User: How does this minibinder sit on its target, an (S)-ureidoglycine aminohydrolase cupin domain-containing protein from Pseudomonadota?

Target: MNRHWTNGIAAFSATLMCVALSPVAAHAQAEVIKPIKITKPEINGSIFQRKGAVHEKKDGNATTDVVTFTSKDGGYQTGLYQSGPLHEVTKDYPYNEFLYFISGGVTLTSTDGSVMIVHAGEGVTIPRGWSGTYDTKGYTKLYVTYNPDDVKK

Starting binder: DRIRADLERIAALLDRYLALAPGLTEAERRQKRRFFEQFARVYAEQPEAFAGPVEEARGVPLTLEALGRFFDRLRDRLARVTGANLSGVSFTAR

Advisor: Its second helix supplies most of the interface, reaching the target's acidic Glu56, Asp65 and Glu97 and several tyrosines. The first helix touches target Trp5, and a late loop runs along target residues 149 to 151. All structures and mutation effects here are computed predictions, not measurements.

User: What do the binder mutations Ala11Gln, Arg30Ile and Gln31Leu do?

Advisor: Predicted affinity falls sharply, and the mutant cannot be placed reliably. Isoleucine cannot replace Arg30's salt bridges to target Asp65 and Glu97. That is a plausible cause, but Ala11 and Gln31, which rest on target Trp5 and Pro94, change too.

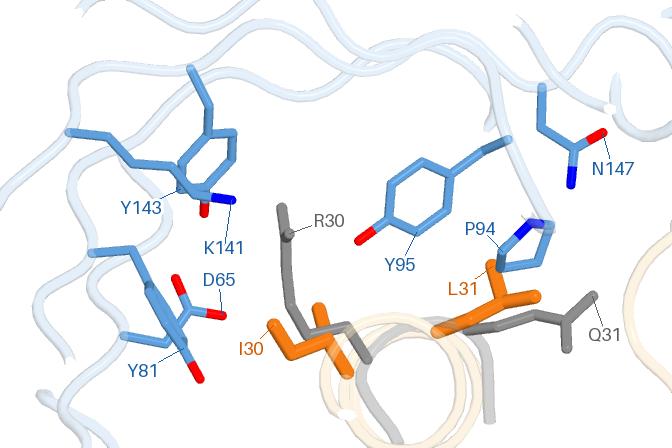
Arg30Ile and Gln31Leu near target Asp65, Pro94 and Tyr95, with old side chains gray, new ones orange and target residues blue. Here and below, any dashes link polar atoms that lie close in one sampled model; the text follows the consensus of the predictions, so the two can differ.

User: What about Glu37Met, in the second helix?

Advisor: Predicted affinity hardly moves. A hydrogen bond to target Gln77 goes, while the shifted binder gains one from Ala27's backbone to target Tyr95, perhaps compensating. The parent sequence, meaning the best so far, stays.

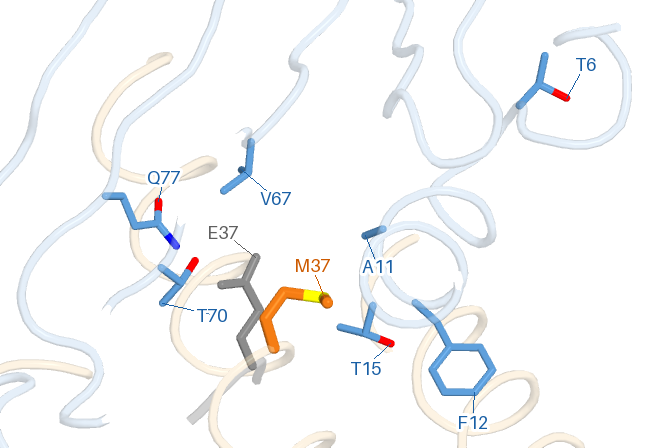
Glu37Met near target Thr70 and Gln77.

User: And Leu7Val, Ala27Gly and Gln38Phe?

Advisor: They are expected to hurt badly, leaving no dependable pose. Glycine removes the methyl lying against target Tyr93 and Pro94 and may loosen the helix, while phenylalanine cannot keep Gln38's hydrogen bond to the backbone of target Asp150. Leu7 has no stable contact, and the blame cannot be divided.

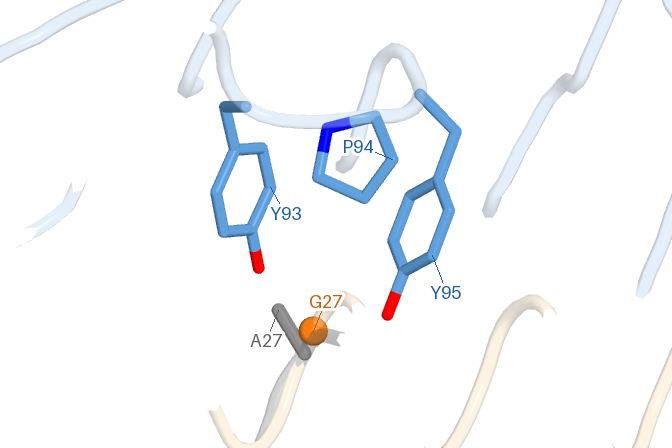
Ala27Gly beside target Tyr93, Pro94 and Tyr95.

User: How does Arg41Leu fare?

Advisor: It is a predicted loss. Arginine reaches from the second helix to hydrogen-bond with the backbone of target Lys72. Leucine, shorter and nonpolar, finds no lasting partner, and the binder shifts.

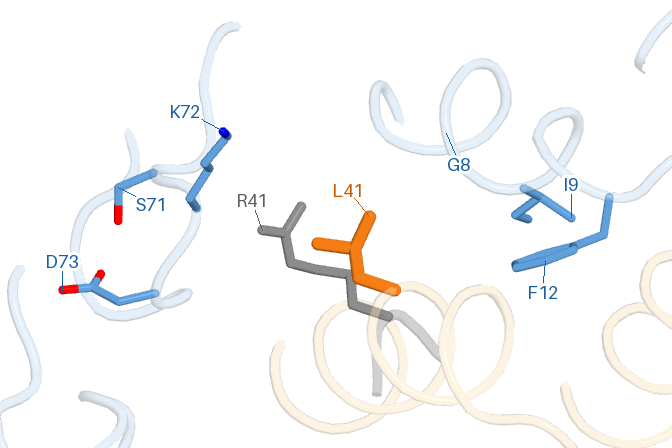
Arg41Leu near target Phe12 and Lys72.

User: What about Leu18Val, in the first helix?

Advisor: Predicted affinity rises, making this the parent sequence. Leucine only grazes target Glu56 and Lys58, whereas valine's backbone hydrogen-bonds to that lysine. Binder Glu26 also gains a salt bridge to target Lys141, so the benefit may come from small adjustments across the site.

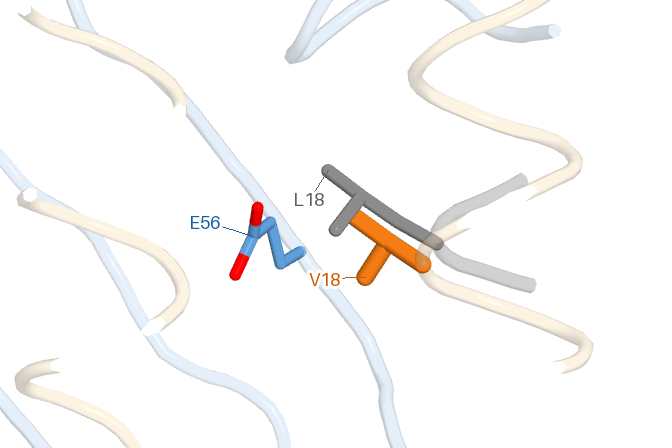
Leu18Val near target Glu56.

User: And Glu26Trp with Gln31Tyr, in the second helix?

Advisor: The pair brings a large predicted loss. Tyr31 adds hydrogen bonds to target Arg128, Asn147 and Asp150, but Trp26 gives up the bond to target Tyr139 and the salt bridge to target Lys141. Polar partners at position 26 may matter more, though neither mutation is tested alone.

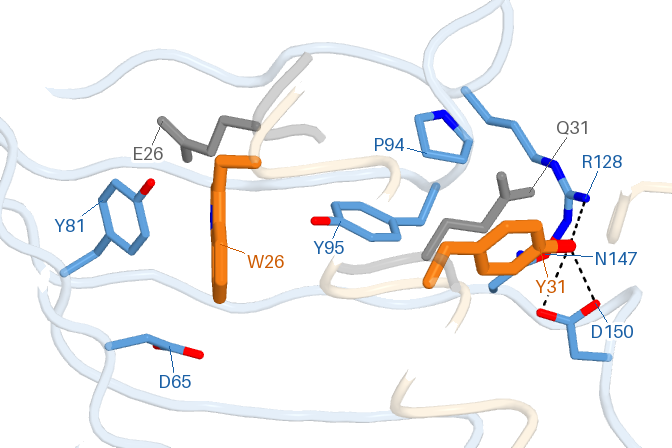
Glu26Trp and Gln31Tyr among target Tyr81, Pro94, Arg128 and Asp150.

User: What happens with Leu14Phe, Asp15Glu and Val18Leu?

Advisor: Predicted affinity falls. Positions 14 and 15 lose touch with target Trp5, and position 18 loses its backbone bond to target Lys58. The first helix probably sits less securely.

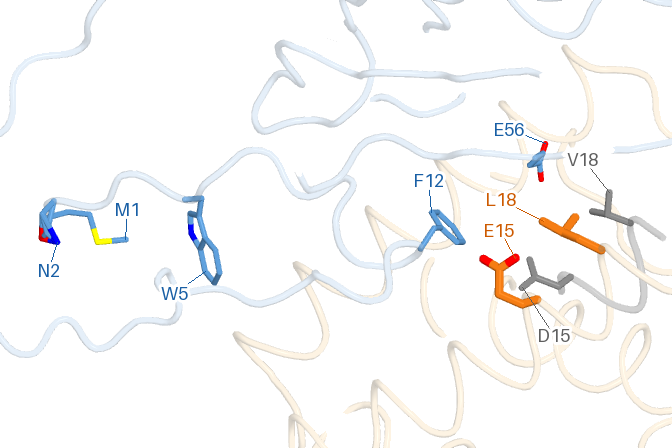
Asp15Glu and Val18Leu near target Met1, Trp5 and Glu56.

User: How about Glu26His with Gln38Arg?

Advisor: This is a predicted gain, and both enter the parent sequence. His26 nestles against target Tyr81, Glu88 and Tyr134, hydrogen-bonding to target Glu88 and Lys141 without bringing a negative charge near target Glu97. Arg38 reaches the backbone of target Asp150, a contact Gln38 no longer holds. Either or both could be responsible.

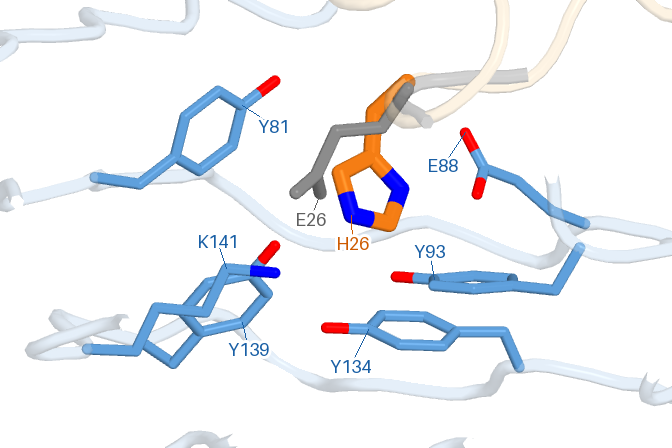
Glu26His among target Tyr81, Glu88, Tyr134 and Lys141.

User: And the loop mutations Thr63Asp and Gly88Ser?

Advisor: The prediction is essentially unchanged, so neither is kept. Ser88 adds a hydrogen bond to target Asp149, but the binder shifts and its Arg30 stops leaning on target Tyr95. Position 63 has no steady partner either way.

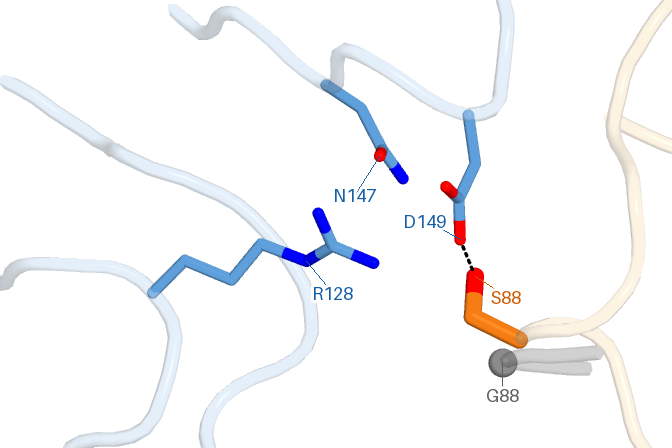
Gly88Ser near target Asn147 and Asp149.

User: What do His26Asn and Arg30Asp do?

Advisor: Predicted affinity falls steeply, and no reliable pose emerges. Aspartate puts negative charge where arginine pairs with target Asp65 and Glu97, probably repelling them. Losing the histidine ring among the target's tyrosines may add to the damage.

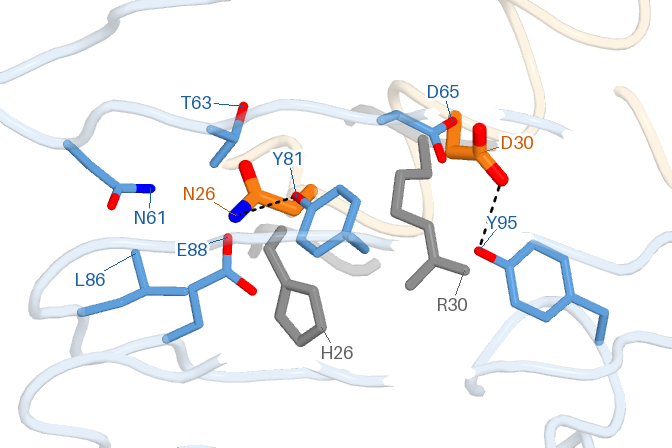
His26Asn and Arg30Asp near target Asp65, Tyr81 and Glu88.

User: And Arg33Pro with Leu86Asn?

Advisor: These are expected to hurt greatly. Proline removes a salt bridge to target Glu56 and, lacking a backbone NH, probably distorts the second helix. Asn86 gains a backbone bond to target Asp149, which does not rescue the mutant.

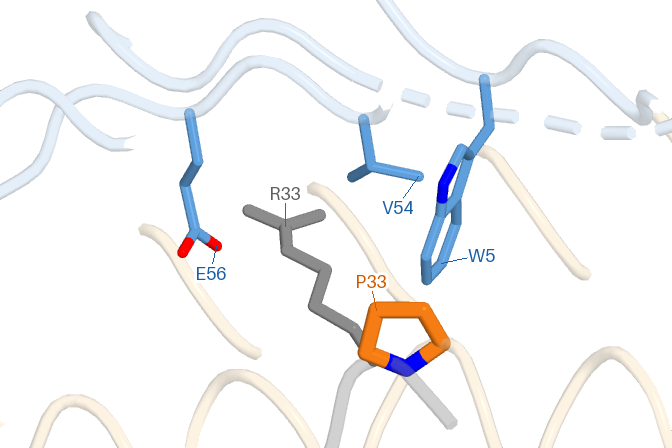
Arg33Pro near target Val54 and Glu56.

User: How do Val18Leu and Pro61Ser fare?

Advisor: Predicted affinity holds level, and the parent sequence stays. Position 18 loses its bond to target Lys58, but binder Arg38 and Asn85 gain bonds to the target backbone at Asp73 and Asp149, possibly an even trade. Loop position 61 makes no lasting contact.

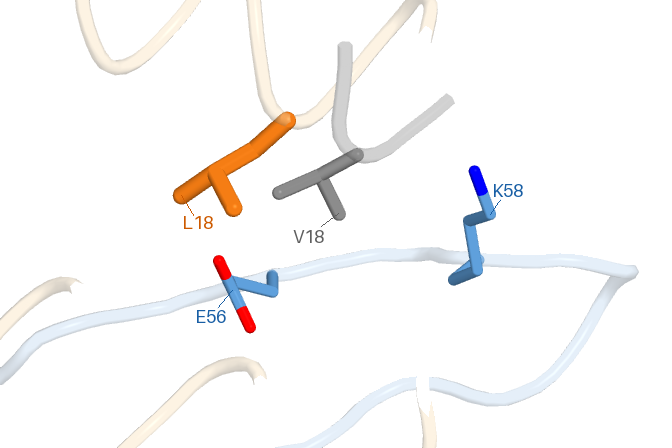
Val18Leu beside target Glu56 and Lys58.

User: What about Leu86Phe alone?

Advisor: It makes little predicted difference and is not kept. A glancing contact with target Asp149 becomes a backbone-to-backbone hydrogen bond, and binder Arg38 reaches target Asp73. The contacts do not explain the lack of benefit.

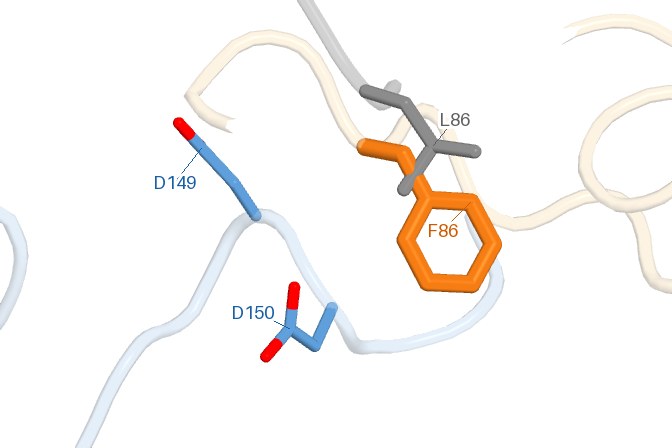
Leu86Phe beside target Asp149 and Asp150.

User: And Val18Leu, Leu86Phe and Gly88Ser together?

Advisor: The combination is expected to help and becomes the parent sequence. Phe86 and Ser88 both bond through their backbones to target Asp149, and Phe86 also lies against target Asp150. Leu18 gives up the bond to target Lys58, and the pose shifts. None of these helps in its earlier mutants, so they may cooperate in seating the loop.

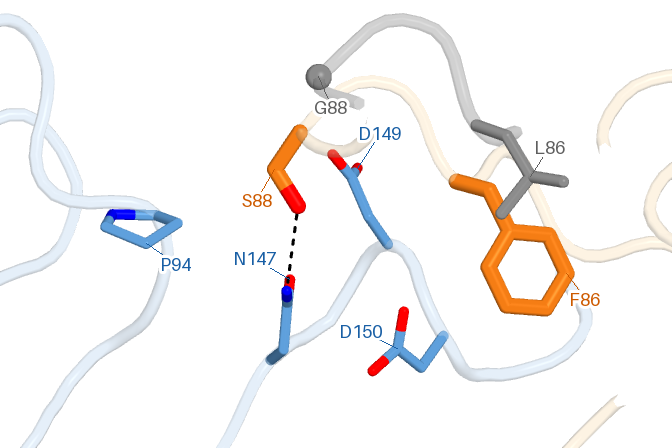
Gly88Ser and Leu86Phe near target Asp149 and Asp150.

User: What does Arg34Tyr do in the second helix?

Advisor: Predicted affinity stays about the same, so arginine remains. Its hydrogen bonds to target Gln77 and Thr145 give way to ring packing on target Thr70, Gly74 and Gln77, plus a bond to that glycine's backbone. These may offset binder Arg30 losing its salt bridge to target Glu97.

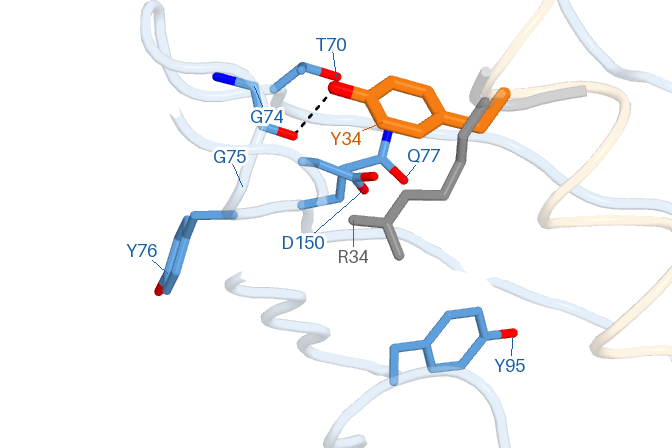
Arg34Tyr among target Thr70, Gly74 and Gln77.

User: And Arg29His, in the same helix?

Advisor: The predicted effect is neutral, and it is not adopted. A salt bridge to target Glu56 becomes a hydrogen bond with packing, while a positive charge near target Lys58 disappears. The effects plausibly cancel.

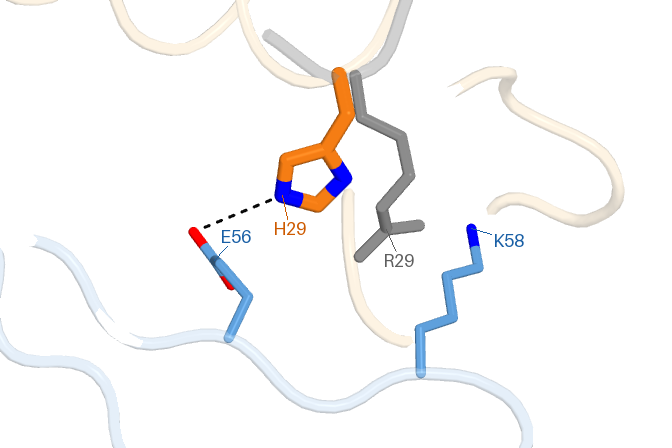
Arg29His beside target Glu56 and Lys58.

User: What about Asp15Glu, Glu37Ser and Ser88Gly?

Advisor: They give a predicted loss. Little changes locally: position 15 stays unengaged, position 37 loses only faint contacts, and Gly88 keeps the backbone bond to target Asp149. The cost may be indirect, since the shifted binder's His26 no longer rests on target Tyr81 and Tyr134.

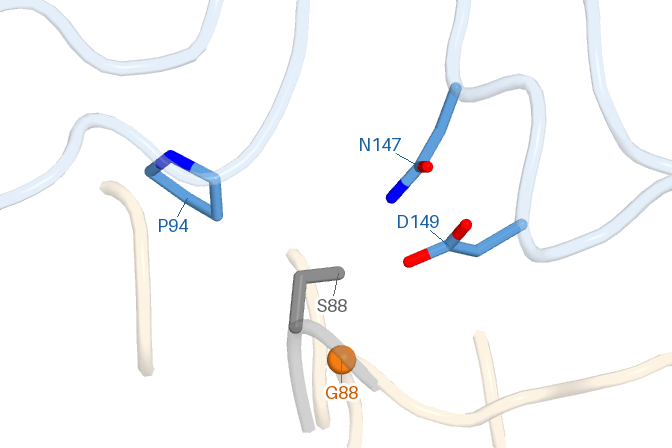
Ser88Gly near target Asn147 and Asp149.

User: Which design comes out best overall?

Advisor: The one carrying Glu26His, Gln38Arg, Leu86Phe and Gly88Ser, with position 18 back at leucine. Its predicted affinity is far above the start's, and its interface is modelled with confidence.

Final binder: DRIRADLERIAALLDRYLALAPGLTHAERRQKRRFFERFARVYAEQPEAFAGPVEEARGVPLTLEALGRFFDRLRDRLARVTGANFSSVSFTAR

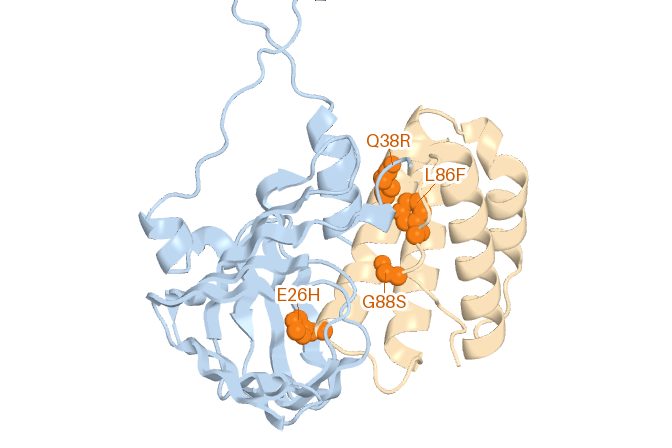
The final complex, with the target pale blue, the binder pale orange and side chains that differ from the start as orange spheres.

User: So what does this target want from a binder?

Advisor: The predictions favor an arginine-rich helix facing the target's acidic residues and backbone. Binder Arg30 pairs with target Asp65 and Glu97, and binder Arg33 with target Glu56, while binder Arg38 and Arg41 offer long reach. At binder position 26 they favor histidine, a compact polar ring among the target's tyrosines, although its gain is shared with Arg38.

They also favor a loop whose backbone bonds to target Asp149, with Phe86 and Ser88 helping when combined alongside Leu18. There is some freedom elsewhere: the binder tolerates histidine at 29, tyrosine at 34 and methionine at 37.

They argue against leucine at binder position 41. On the less certain evidence of combined mutations, they also disfavor an acidic or hydrophobic residue at 30, tryptophan or asparagine at 26, and glycine or proline within the main binding helix.